Interviewer: The target is a DeoR/GlpR family DNA-binding transcription regulator from Corynebacterium stationis: MSSPVESRRAEIVNTVREHGHARVDDLAQRLGVSIMTIHRDLDALAEEGLIERVRGGAEFIEPEFAETNVSTRRETNIAVKKALAAHVAALINAGDIVALDDSTTVEYCVPDVLEARPMGIITHSLRVMQQVSTQAPQVLLTGAGGRFCHETGSFLGQATCSAVERLNATVSIVSTT

The starting minibinder is: MSRKRRLFERARRAFKELAEEFGAELYEFEDRVILIINDEDDYLIVTMNDNGTIIIEEFPKPR

This is the structural model for those sequences.
Amino acid sequence: MSSPVESRRAEIVNTVREHGHARVDDLAQRLGVSIMTIHRDLDALAEEGLIERVRGGAEFIEPEFAETNVSTRRETNIAVKKALAAHVAALINAGDIVALDDSTTVEYCVPDVLEARPMGIITHSLRVMQQVSTQAPQVLLTGAGGRFCHETGSFLGQATCSAVERLNATVSIVSTT
Amino acid sequence: MSRKRRLFERARRAFKELAEEFGAELYEFEDRVILIINDEDDYLIVTMNDNGTIIIEEFPKPR
Repeated sequence: MSSPVESRRAEIVNTVREHGHARVDDLAQRLGVSIMTIHRDLDALAEEGLIERVRGGAEFIEPEFAETNVSTRRETNIAVKKALAAHVAALINAGDIVALDDSTTVEYCVPDVLEARPMGIITHSLRVMQQVSTQAPQVLLTGAGGRFCHETGSFLGQATCSAVERLNATVSIVSTT
Repeated sequence: MSRKRRLFERARRAFKELAEEFGAELYEFEDRVILIINDEDDYLIVTMNDNGTIIIEEFPKPR
């Protein structure tokens, strides 16, 4: 008897075979799983050579052409993270109070957020506190303190992002697990 | 319309532009917009909730 994962992945392959393609959003809705689960399934199936990944879904591979050359990628995630940071910062207005957590991914946003000149920043990250204090001393800085954790460079309280949100941030930019 | 709803609608438009700029996948719901960026080793997933929270997550790809 097939496992739930095996049954789901078989259904995906059958859909792609019958229709030539399948979309992630349609699969997630029809199969009752998250979009991320579908992406992981499609990645696994593509690695096995059963489908070809395309933007937003998958396409059928003819058996004779199941083996295809791999495309090359260089440093694109850095450029995308910088573009993301710029777009996120463009959402910030001068009256906003912005909560920022201690993740390195969120730190990409800090320079651009400060250029938007928000009213205030709420954070538990020592590095973000230092950046705001140095680069934007006019911004109201609220530090959520506690016991300092050297490993993360931030103050203890893993629920600190939730507590920071309770301080009525108008925008919160977090990276969570 | 509330301030957070206006922010959400601006974010929806910004995420559409970002998806087109970098070929990222965009999924829109009533209460959130999800942008999925497929990098070399990870998915970078950005979620804008209608409550003003932007969540940025990295998920490793299977090996």

Where do they meet?

Designer: The binder's first helix lies against target Ala83, Leu84, His87 and Leu91, while its fourth strand pairs with the target strand at Ser172 and Val174. These structures and binding effects, however plausible, are only predictions.

Interviewer: What is your verdict on a mutant combining R3Q, K4G, I36L and I54Y?

Designer: Very unfavourable; predicted binding falls sharply, and no reliable pose emerges. In the parent sequence, Arg3 forms a salt bridge with target Asp96, and Ile54 pairs with the target strand, resting on Ile173. Lys4 and Ile36 only graze the target. Losing the charge or crowding the strand could hurt, but neither is tested separately here.

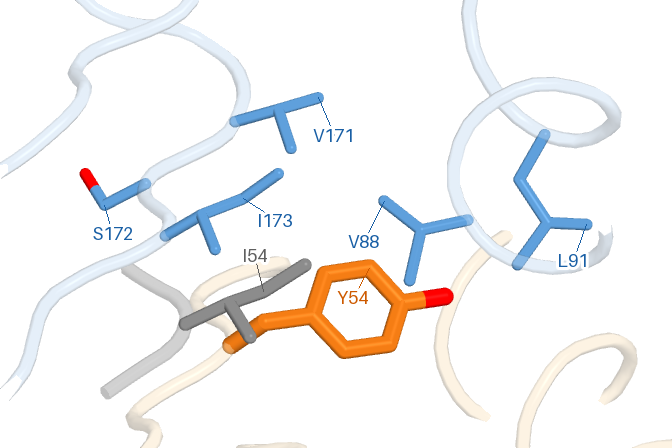
I54Y near target Val88, Leu91 and Ile173, with the old side chain gray, the new one orange and target residues blue. Here and below, any dashes link polar atoms that lie close in one sampled model; the description keeps to bonds found in a majority of the models.

Interviewer: Is Y43W beneficial, detrimental or neutral?

Designer: Neutral, by prediction. Tyr43, on the binder's third strand, touches target Met36 and His39 and hydrogen-bonds to Asp43. Tryptophan lies against target Arg53 instead, apparently an even trade, so tyrosine stays.

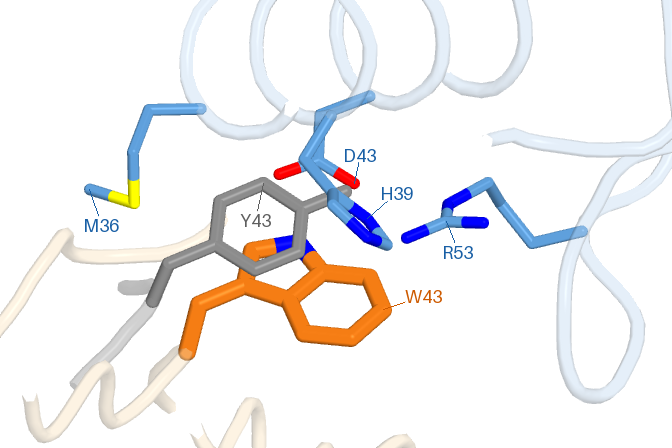
Y43W with target Met36, His39, Asp43 and Arg53.

Interviewer: Would D39L compromise the binder's hold?

Designer: Unlikely; the hold is predicted to tighten. Asp39, in a binder loop, contacts target Asn77. Leucine keeps that contact and reaches Val80 as the pose shifts. A nonpolar side chain probably suits that valine better than a carboxylate does. This mutant becomes the parent sequence.

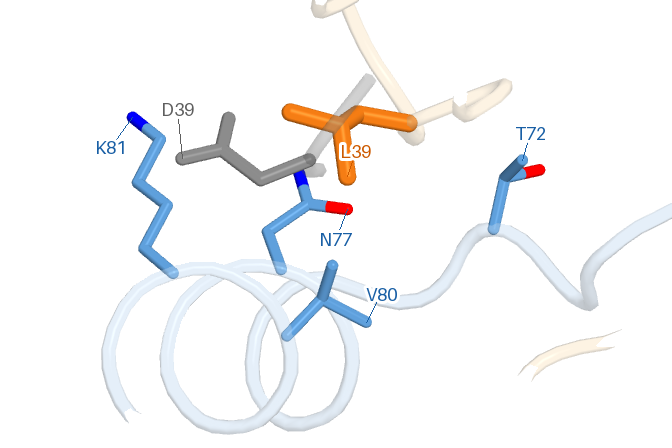
D39L with target Asn77, Val80 and Lys81.

Interviewer: What happens if we go with F22M?

Designer: Predicted binding is roughly unchanged. The pose moves, but methionine on the binder's helix covers target Val80 and Ala83 just as phenylalanine does. Either hydrophobic side chain seems adequate, and Phe22 remains.

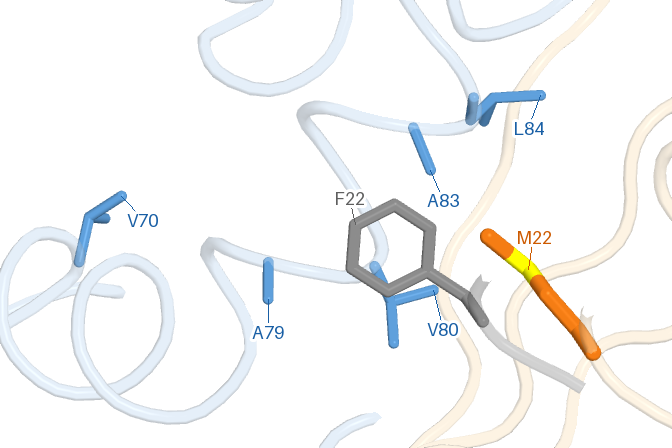
F22M with target Val80, Ala83 and Leu84.

Interviewer: How would you judge A14E?

Designer: Neutral; computed binding is flat. Ala14, on the same helix, only brushes target His87 and Leu91. Glutamate hydrogen-bonds to His87 and leans on Leu91 in a shifted pose. The cost of taking a charge out of water may cancel those gains. The parent sequence is unchanged.

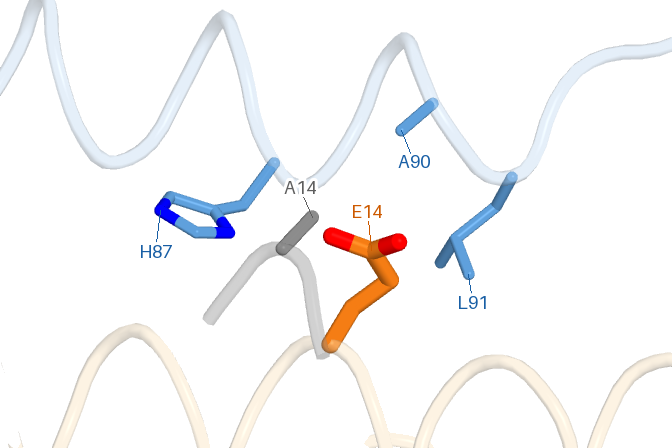
A14E with target His87, Ala90 and Leu91.

Interviewer: Which label fits Y27F, E28P, R32A and L39K together?

Designer: Strongly detrimental in the prediction, with no trustworthy pose. Binder positions 27, 28 and 32 have no persistent target contact in the parent sequence. Proline could disrupt the binder's first strand, and lysine at 39 puts a charge where leucine meets target Val80. The blame can't be divided.

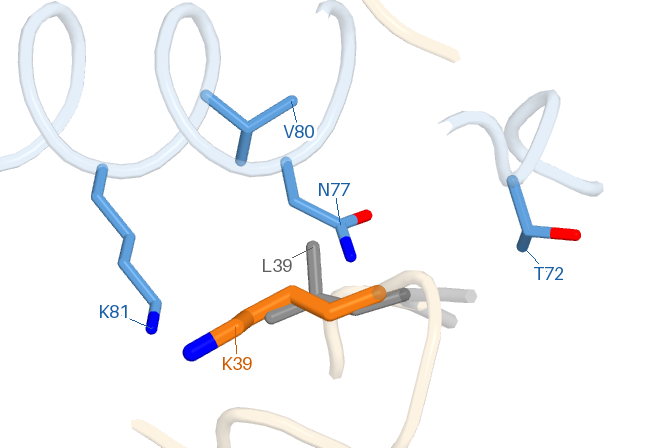
L39K, overlaid on the parent's pose, with target Asn77, Val80 and Lys81.

Interviewer: Is G23N likely to loosen the hold?

Designer: Unlikely; the modelled hold stays about the same. Neither residue in this binder loop makes lasting contact with the target, and glycine is kept.

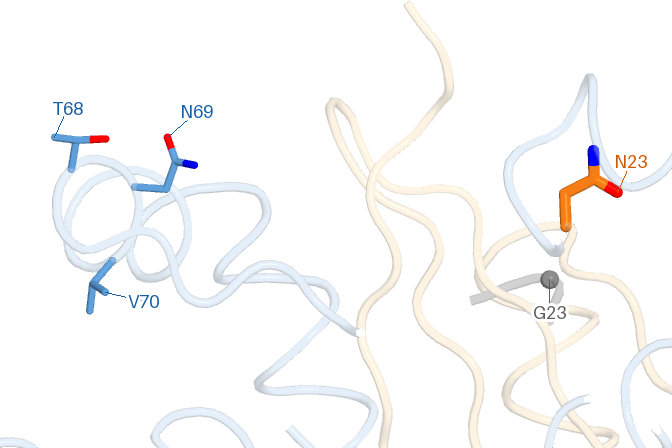
G23N with target Thr68, Asn69 and Val70.

Interviewer: What does R10Q do to binding?

Designer: It improves, according to the prediction. Arg10, on the binder's helix, hydrogen-bonds to the backbone of target Leu91, which glutamine hardly reaches. But the pose shifts: binder Arg3 takes over that bond and contacts target Asn93, while Lys4 settles against Thr170. The gain probably comes from this reseating of the helix. Gln10 joins the parent sequence.

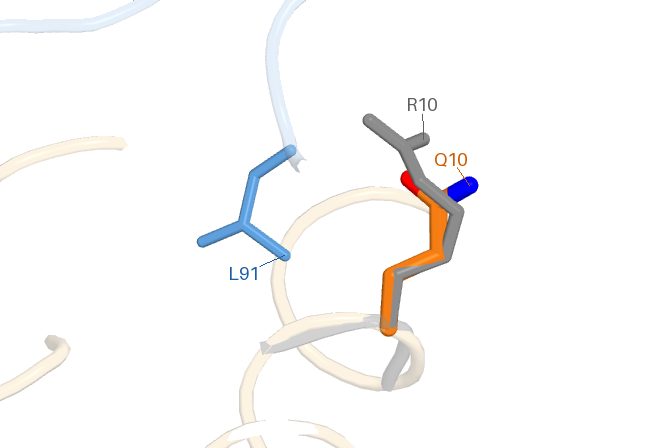
R10Q near target Leu91, with the earlier binder overlaid on the new pose.

Interviewer: What verdict would you give R3M, E40W, E57T and R63Q together?

Designer: Unfavourable; predicted binding goes down. Met3 loses arginine's bonds to target Leu91 and Asp96. On the fourth strand, Thr57 still touches target Thr176 but lacks glutamate's hydrogen bond to it and salt bridge to Arg17. Trp40 adds loop contacts with target Arg73 and Thr76, and position 63 stays clear. The lost polar bonds may be responsible, though no mutation is isolated.

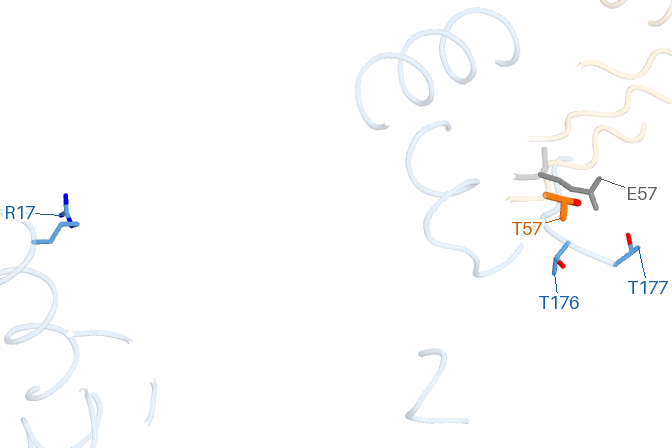
E57T with target Arg17, Thr176 and Thr177.

Interviewer: How would you label G52L?

Designer: Detrimental, by a large predicted margin. In the loop before the binder's fourth strand, leucine keeps glycine's backbone bond to target Ser172 and adds contact with Val171. However, binder Arg3 loses target Leu91 and Asn93, and Lys4 loses Thr170. The bulk may push the start of the helix away, so this mutant is dropped.

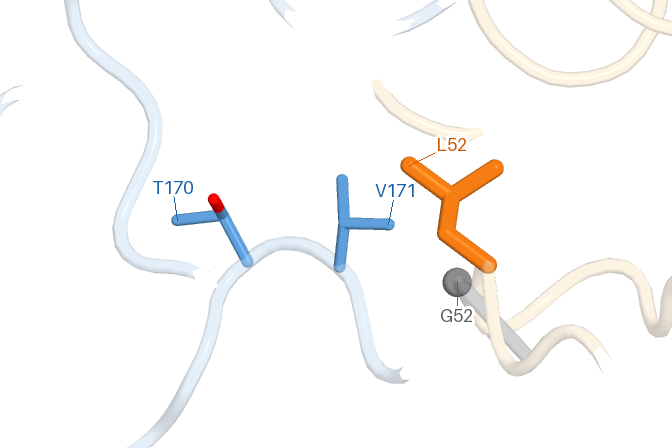
G52L with target Thr170 and Val171.

Interviewer: Would I37V with I56L compromise the hold?

Designer: Unlikely; it is expected to stay much the same. On the binder's second strand, the shorter Val37 loses target Val80. Leu56 keeps its strand pairing and contact with target Thr105, but exchanges Leu84 for Val106 and Ile173 as the pose shifts. Gains and losses may balance, and neither mutation is adopted here.

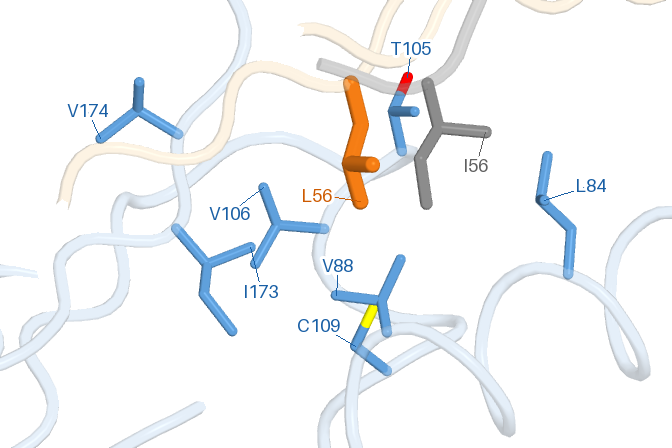
I56L with target Leu84, Thr105, Val106 and Ile173.

Interviewer: What happens with L18F and I56L?

Designer: Predicted binding improves. Leu18, on the binder's helix, touches target Leu84 and His87, and the larger phenylalanine also covers Ala83. Leu56 makes the same exchange as before, while binder Ile37 now reaches Leu84 in a shifted pose. Fuller hydrophobic coverage is a plausible reason, though neither mutation is tested alone. Both enter the parent sequence.

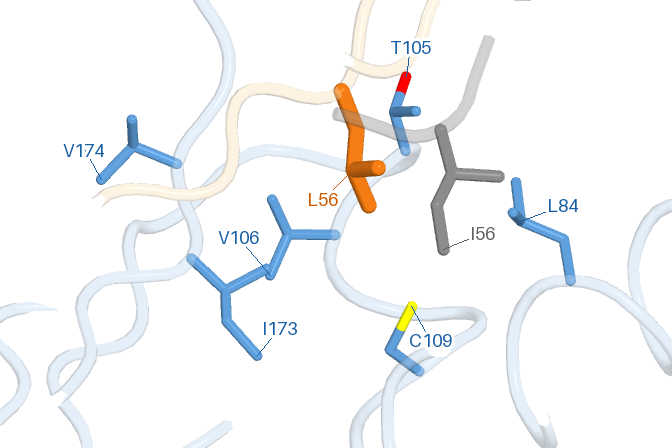
I56L with target Thr105, Val106, Cys109 and Ile173.

Interviewer: Your verdict on R3N?

Designer: Unfavourable; computed binding drops. Asparagine loses arginine's contacts with target Leu91, Asn93 and Asp96, and neighbouring Lys4 leaves target Thr170. This single mutation suggests that the start of the helix needs arginine's reach and positive charge. Arg3 stays.

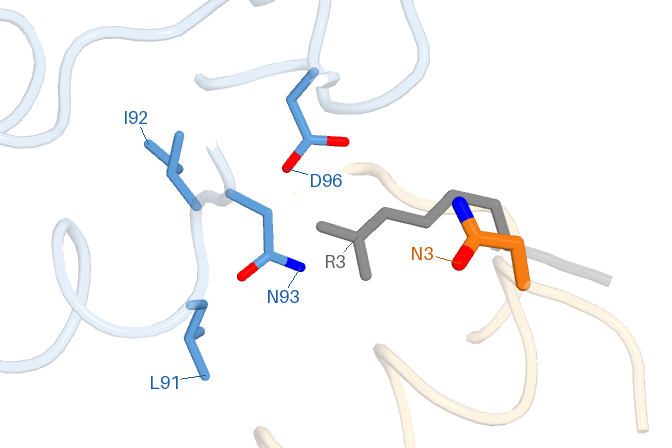
R3N with target Leu91, Asn93 and Asp96.

Interviewer: Choose a label for F59Y.

Designer: Neutral, as modelled. On the fourth strand, Phe59 touches target Met36, whereas tyrosine meets target Phe60 and Pro63 in a shifted pose. Other peripheral contacts come and go with no apparent net benefit, so phenylalanine remains.

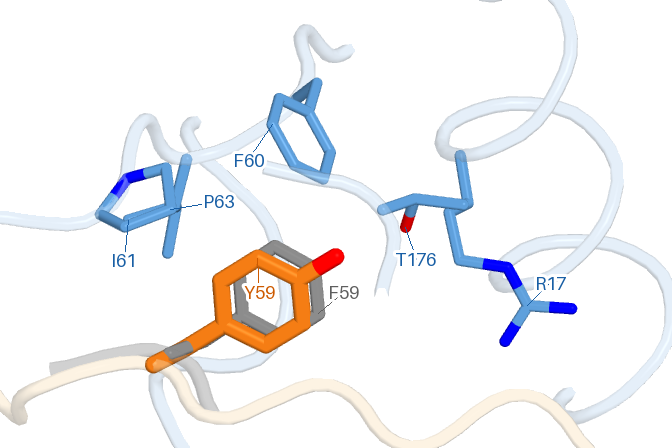
F59Y with target Phe60 and Pro63, the earlier binder overlaid on the new pose.

Interviewer: Would K4Y, D41T, G52S and F59V together compromise the hold?

Designer: Yes, the prediction is a weaker hold. Tyr4 loses target Thr170 and Val59 loses Met36, while loop position 41 makes no lasting contact either way. Ser52 keeps the backbone bond to target Ser172, but the pose shifts and binder Arg3 loses its bond to Leu91. Several losses could contribute, and the mutant is set aside.

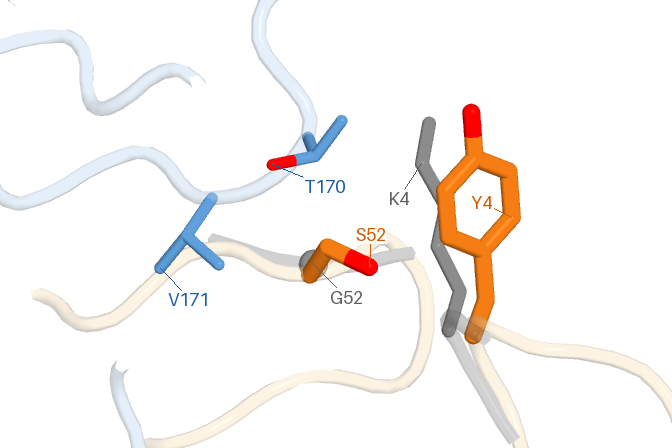
G52S and K4Y near target Thr170 and Val171, the earlier binder overlaid on the new pose.

Interviewer: What happens if we go with R6E, F8L, A14E and G52A?

Designer: Binding is predicted to improve, and all four are kept. On the helix, Glu6 just grazes target Asn93 and position 8 stays out of contact. Glu14 hydrogen-bonds to target His87 and rests on Ala90 and Leu91. Ala52 preserves the bond to Ser172, presumably being small enough to fit. A14E alone is neutral in an earlier parent sequence, so no single mutation can claim the gain.

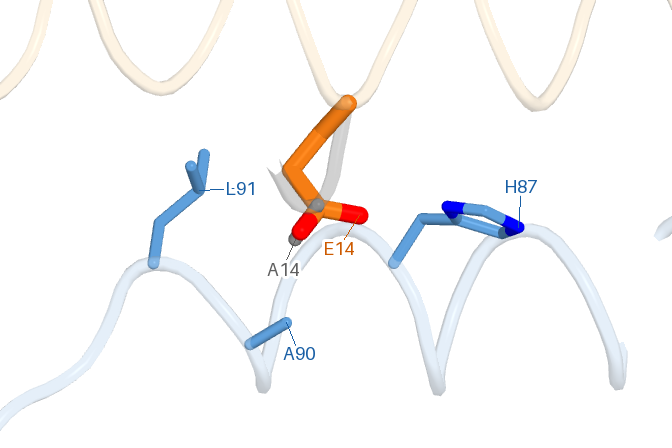
A14E with target His87, Ala90 and Leu91.

Interviewer: Which design comes out best overall?

Designer: That mutant, carrying R6E, F8L, R10Q, A14E, L18F, D39L, G52A and I56L. It has a confidently modelled interface and far better predicted binding than the start.

Its sequence is: MSRKRELLEQARREFKEFAEEFGAELYEFEDRVILIINLEDDYLIVTMNDNATIILEEFPKPR

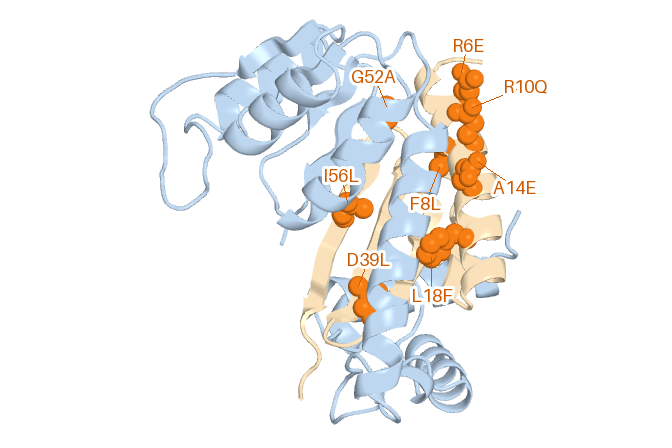
The final complex, with the target pale blue, the binder pale orange and side chains that differ from the start as orange spheres.

Interviewer: What does this target want from a binder?

Designer: The predictions favour a strand, binder positions 52 to 56, paired with the target backbone from Ser172 to Thr176. Ile54 and Leu56 supply hydrophobic packing, and Glu57 and Glu58 bond to target Thr176 and Lys81.

They also favour nonpolar cover for the target helix: binder Leu7 and Ala11 on Leu91, Phe18 over Ala83, Leu84 and His87, and Ile37, Leu44 and Val46 around Leu84. Near target Val80, they prefer leucine to aspartate at binder position 39 and accept phenylalanine or methionine at 22.

At the start of the binder's helix, they favour Arg3 reaching target Asp96 and the Leu91 backbone, with glutamine rather than arginine at 10. The clearest things to avoid are a short, uncharged residue at 3 and a bulky one at 52, where glycine or alanine fits.